Client: My target is a bacterial cytoplasmic protein, or possibly one domain of it: MMKKFLIYTMEGKKMCFLHALMNAKQLKESGNEVKIVLEGQSVTLPKELEEEKNPLYLTLKENGTIVGVCYACSKTLEVLEDNKKAGLELMQDMNGHAGVTKYVEEGYEVLVF

The starting design is a 64-residue minibinder: QESAEEVLRIFRRNMRMAKAMNFTPDELRPIYRYFRRQAAKSSDPAARERALRAIRRDLEEAVQ

Computed backbone of the complex, before any changes:
């Protein structure tokens, strides 16, 4: 049975984020729909992963699995322009932050990293 | 802005890493699209064409 997962990342540590991406890949390989939204400190990681051209990050960004990043967190952590240039949606549906409500209402199970 | 030759070198590194991670053809195509787009930014037409041909050839071999 196909399930829908929202991976909602908070940690600013590259290893934690890459493990979230590895889980996304495995969940997709198992036939599930997966979306990834970056919040908190994790919004700083696309800049680094863009610079190193990380293949797991690139494929998940370029195929639309990585949806976007929190606008307010990106602004506060001074990566707003970097995330915009990376082509990531700057999400602000929760008072300037990226929320989970629309995904929960659409039947997504939320996994937090 | 990276040269077309540098884009090709980075693309090939990415393909080696992706192969080690058992990427499927569907996972390889977004990487191909990304690096094709980067190579197309080169202002050197001859280098641009060489890189684009090499990227296409390498993808065709990888999905065989």
């Amino acid at each position: 049975m196909m399930k829908k997962f929202l991976i909602y990342t908070m940690e600013g540590k590259k290893m934690c984020f890459l493990h979230a991406l590895m889980n996304a890949k495995q969940l997709k390989e198992s036939g599930n729909e997966v979306k990834i939204v970056l919040e908190g400190q994790s919004v700083t990681l696309p800049k680094e992963l863009e610079e190193e051209k990380n293949p797991l990050y690139l494929t998940l960004k370029e195929n639309g699995t990585i949806v976007g990043v929190c606008y307010a967190c990106s602004k506060t952590l001074e990566v707003l322009e970097d995330n915009k240039k990376a082509g990531l949606e700057l999400m602000q549906d929760m008072n300037g932050h990226a929320g989970v409500t629309k995904y929960v209402e659409e039947g997504y199970e939320v996994l937090v990293f | 802005q990276e040269s077309a030759e540098e884009v090709l070198r980075i693309f090939r590194r990415n393909m080696r890493m992706a192969k080690a991670m058992n990427f499927t053809p569907d996972e390889l195509r977004p990487i191909y699209r990304y690096f094709r787009r980067q190579a197309a930014k080169s202002s050197d037409p001859a280098a641009r064409e060489r890189a684009l041909r090499a990227i296409r050839r390498d993808l065709e071999e990888a999905v065989q």

How does it sit?

Consultant: All structures and outcomes here come from a model's predictions, not from measurements. The binder lays its first two helices against a mostly helical patch. Its M17, M21, F23, I31, Y34 and F35 cover the target's P55, L56, L58 and T59. Around them, binder R13 and N14 hydrogen-bond to the target backbone, while binder E27 and R37 form salt bridges with target K25 and E62, respectively.

Client: The first trial is N22→G. What does that do?

Consultant: Binder N22, in a loop, only grazes target K25. The mutation is expected to hurt, and the model cannot place the variant reliably. Glycine may loosen the loop that carries F23.

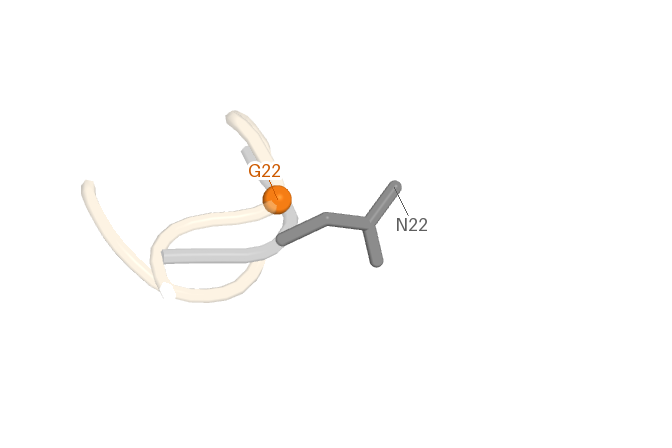
N22→G, with no target residue near enough to draw; close-ups show old side chains in gray, new ones in orange and target residues in blue. In every panel, a dashed line is a polar contact in that particular model; a bond that most other predictions lack is treated as absent in the text.

Client: What about V7→L?

Consultant: V7, in helix 1, has no consistent target contact. Computed binding goes up, making this the baseline. Leucine just reaches target K53, which also gains a salt bridge from binder E2 and packing from F35. Binder M21 adds a backbone hydrogen bond to target K25. The longer side chain may settle the helix against the target.

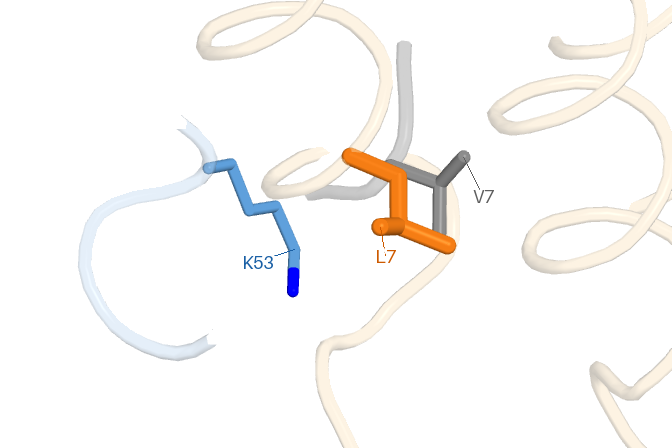
V7→L beside target K53.

Client: And Q38→E + E49→R?

Consultant: These sit in helices 2 and 3, neither steadily touching the target. The pair is expected to help and joins the baseline. The new residues make no lasting contact either, so contacts don't explain the gain.

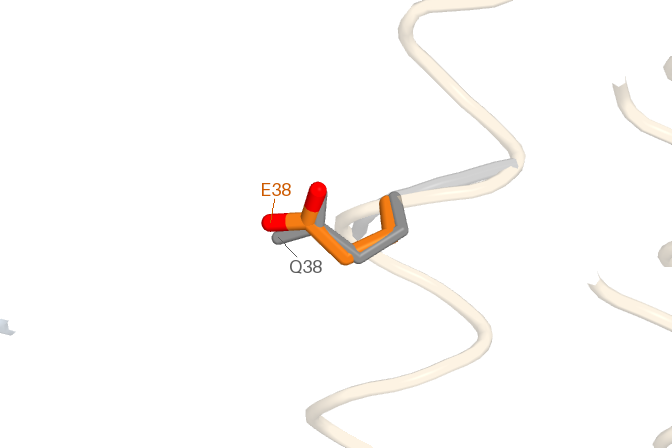
Q38→E, with no target residue close enough to show.

Client: How does F23→M + E27→K fare?

Consultant: The binder's loop residue F23 rests against target K25, P55, L56 and T59. E27, in helix 2, pairs with target K25, lies near E29 and hydrogen-bonds through its backbone to T59. The variant is far less likely to bind, by the model, and is dropped. No dependable pose emerges. Losing the ring's packing or facing K25 with another positive charge could each be responsible.

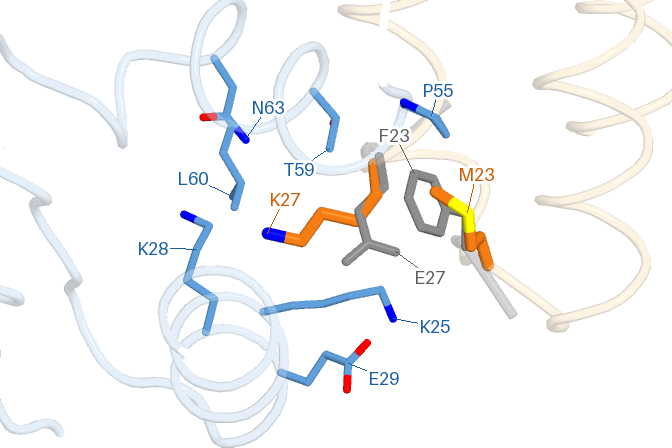
F23→M + E27→K overlaid on the baseline pose, with target residues including K25, E29, P55 and T59.

Client: What happens with S43→P?

Consultant: S43 is a loop residue without a regular target partner. Computed binding is about unchanged, so the baseline keeps serine. Proline finds no partner either, and the loop seems to tolerate it.

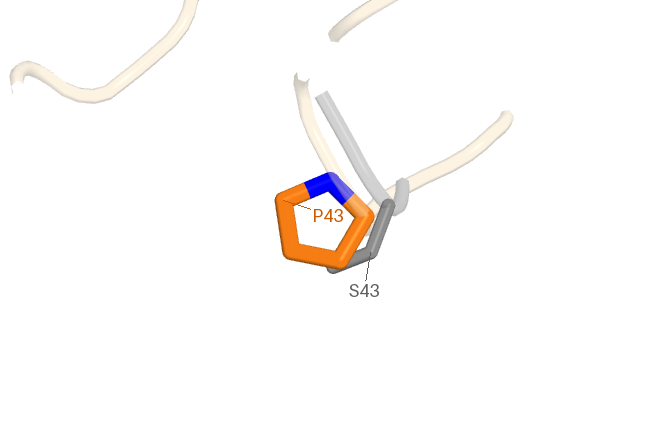
S43→P, with no target residue within drawing range.

Client: And E27→G?

Consultant: E27 supplies the salt bridge to target K25. This mutation is expected to hurt badly. Glycine keeps the backbone bond to target T59 but loses K25, and binder L7 leaves target K53. The side chain appears to matter, though glycine may also weaken the helix.

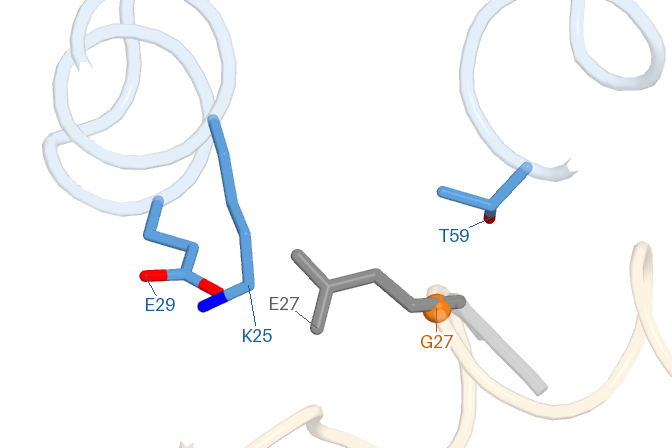
E27→G with target K25, E29 and T59.

Client: What does E2→K do?

Consultant: In the baseline, E2, near the binder's N-terminus, pairs with target K53. Computed binding falls steeply, and the binder's placement becomes uncertain. Repulsion between the two lysines is a plausible cause.

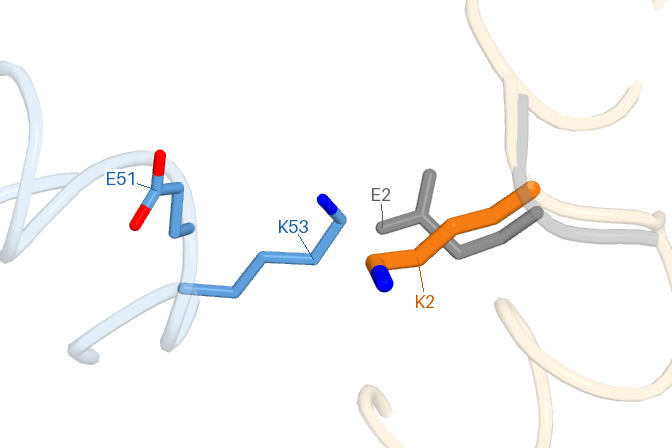
E2→K overlaid on the baseline pose, near target E51 and K53.

Client: How about P30→T + F35→E?

Consultant: Both are in helix 2, where P30 touches target T59, E62 and N63, and F35 touches K53 and L58. By the model, binding becomes much less likely. Threonine retains only E62, and glutamate merely brushes K53. Target T59 loses binder F23 and I31, while E27 trades its hydrogen bond there for packing. A charge probably suits the hydrophobic L58 poorly, but either mutation could be to blame.

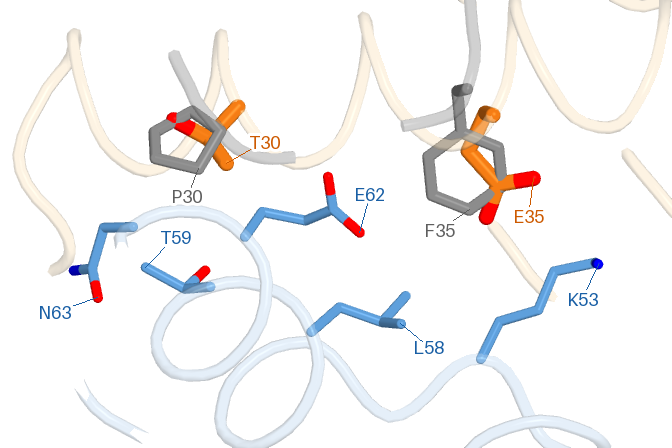
P30→T + F35→E with target K53, L58, T59, E62 and N63.

Client: And E27→D?

Consultant: The baseline glutamate reaches target K25 and T59, with E29 nearby. Computed binding goes down, though less than with glycine. Aspartate makes the same contacts, so they don't explain the loss; perhaps its shorter reach strains the salt bridge.

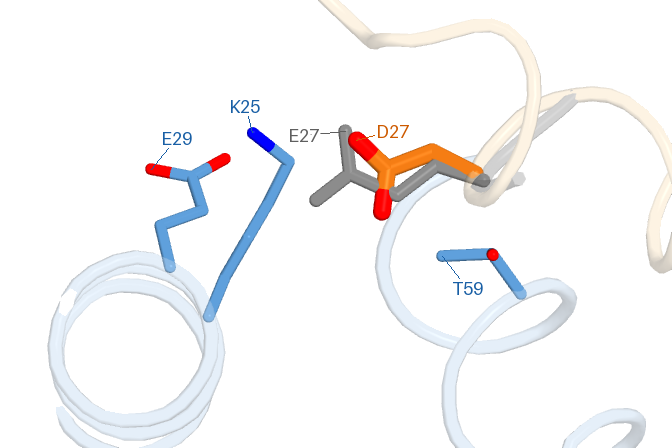
E27→D with target K25, E29 and T59.

Client: What comes of R13→Y + N14→M?

Consultant: From helix 1, R13 hydrogen-bonds to the backbone of target E52 and K53, while N14 bonds to that of K53 and touches P55. The pair is expected to hurt greatly. The model finds no convincing pose, possibly because neither replacement can reproduce those bonds.

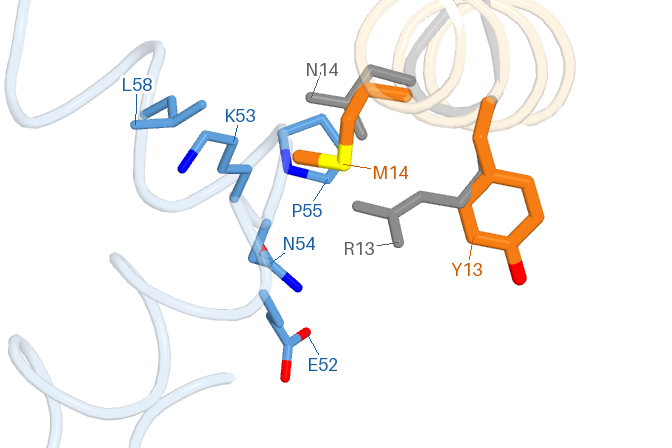
R13→Y + N14→M overlaid on the baseline pose, with target E52, K53, N54, P55 and L58.

Client: And I31→V?

Consultant: I31, in helix 2, lies against target P55 and T59. Computed binding drops sharply, with no well-defined pose. Valine is one carbon smaller and may leave a gap in the middle of the interface.

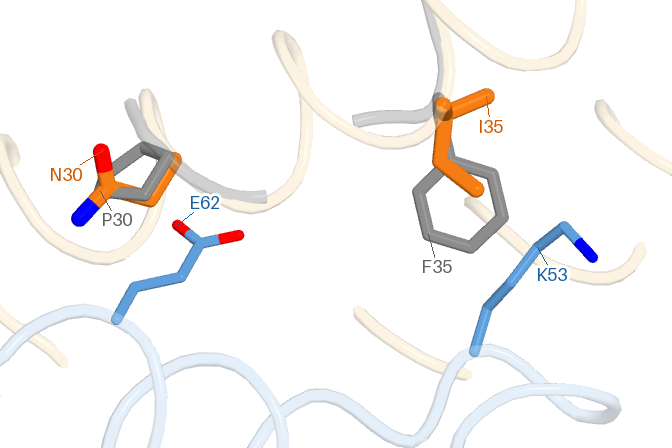
P30→N + F35→I, with the earlier binder overlaid on the new pose, near target K53 and E62.

Client: That pairing, P30→N + F35→I, is tried just before the valine, on the same baseline. How do they compare?

Consultant: Binder P30 meets target T59, E62 and N63, and F35 meets K53 and L58. This variant is also far less likely to bind, by the model. Asparagine makes no steady contact, and isoleucine keeps only K53. Binder Y34 and E38 gain target E50 and K53, respectively, but I31 leaves T59, and E27 loses its K25 packing and T59 hydrogen bond. Helix 2 seems to shift. Neither this pair nor I31→V is kept.

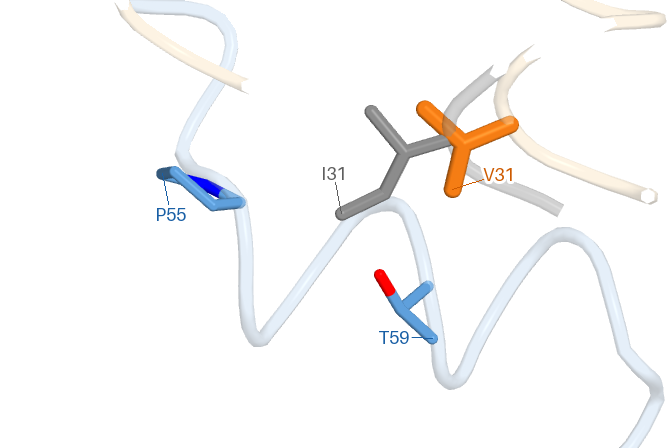
I31→V with target P55 and T59.

Client: What about M17→E + I31→L?

Consultant: Both binder residues touch target P55, and I31 also meets T59. The model makes this variant more likely to bind, and it becomes the baseline. E17 still rests on P55, L31 touches P55 and L58, and binder Y34 stops packing against target K53. Unlike valine, leucine preserves isoleucine's bulk, and its shape may fit better, but neither mutation is tested alone.

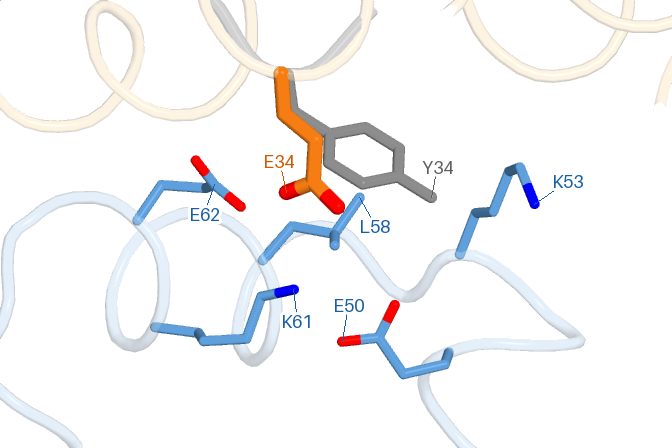
Y34→E overlaid on the earlier pose, with target E50, K53, L58, K61 and E62.

Client: And E27→D + Y34→E, tried just before that change of baseline?

Consultant: There, binder E27 pairs with target K25, and Y34 lies across K53, L58 and E62. Computed binding goes far down, leaving no trustworthy pose. Aspartate alone costs less, so Y34→E probably adds harm by removing the ring and putting an acid near target E62. That pair is discarded, whereas M17→E + I31→L carries forward.

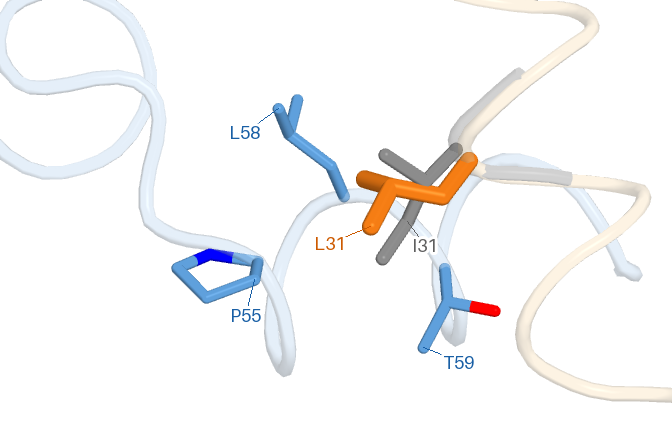
I31→L with target P55, L58 and T59.

Client: How does E2→P + A4→P fare?

Consultant: Binder E2 leans on target K53 and forms a salt bridge with it; A4, early in helix 1, has no steady contact. Computed binding rises, and both prolines enter the baseline. P2 only skims K53 and P4 has no partner, so that salt bridge appears dispensable. Contacts don't explain the gain, though the prolines may stiffen the N-terminus.

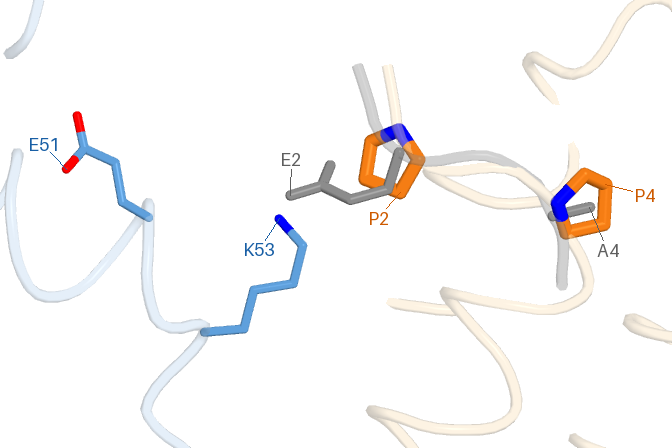
E2→P + A4→P near target E51 and K53.

Client: And N22→G + P45→L?

Consultant: Binder N22 now makes a backbone hydrogen bond to target K25, while P45, in helix 3, has no stable contact. The pair is expected to hurt severely and is dropped. Glycine only grazes target K25 and E29, and L45 finds no partner. Binder F23 loses target P55, and E27 loses K25. This fits a loosened loop again, although P45→L may contribute.

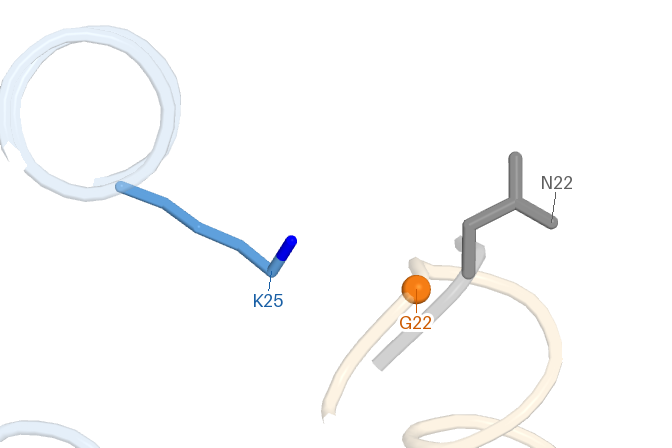
N22→G beside target K25.

Client: Which design comes out best?

Consultant: The one carrying E2→P + A4→P + V7→L + M17→E + I31→L + Q38→E + E49→R. Its interface is confidently modelled, and its predicted binding is far better than the starting design's: QPSPEELLRIFRRNMREAKAMNFTPDELRPLYRYFRREAAKSSDPAARRRALRAIRRDLEEAVQ

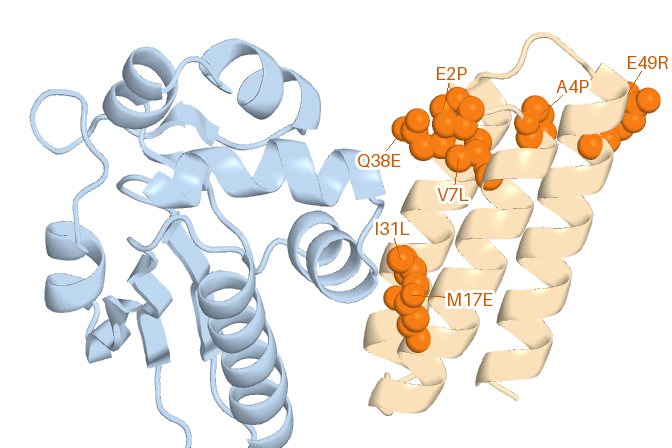
The final complex, with the target pale blue, the binder pale orange and side chains that differ from the start as orange spheres.

Client: So what does this target want from a binder?

Consultant: The predictions favor a well-filled hydrophobic center over target P55, L56, L58 and T59: aromatic rings at binder positions 23, 34 and 35, proline at 30, and a leucine-sized side chain at 31. Around it, they favor L7 against target K53, hydrogen-bond donors at 13 and 14 for the target backbone, and glutamate at 27 for target K25, with binder R37 still pairing with target E62. Several of these preferences rest on paired mutations.

They disfavor glycine at binder position 22, shorter side chains at 27 or 31, lysine at 2, and acids in place of the rings at 34 and 35.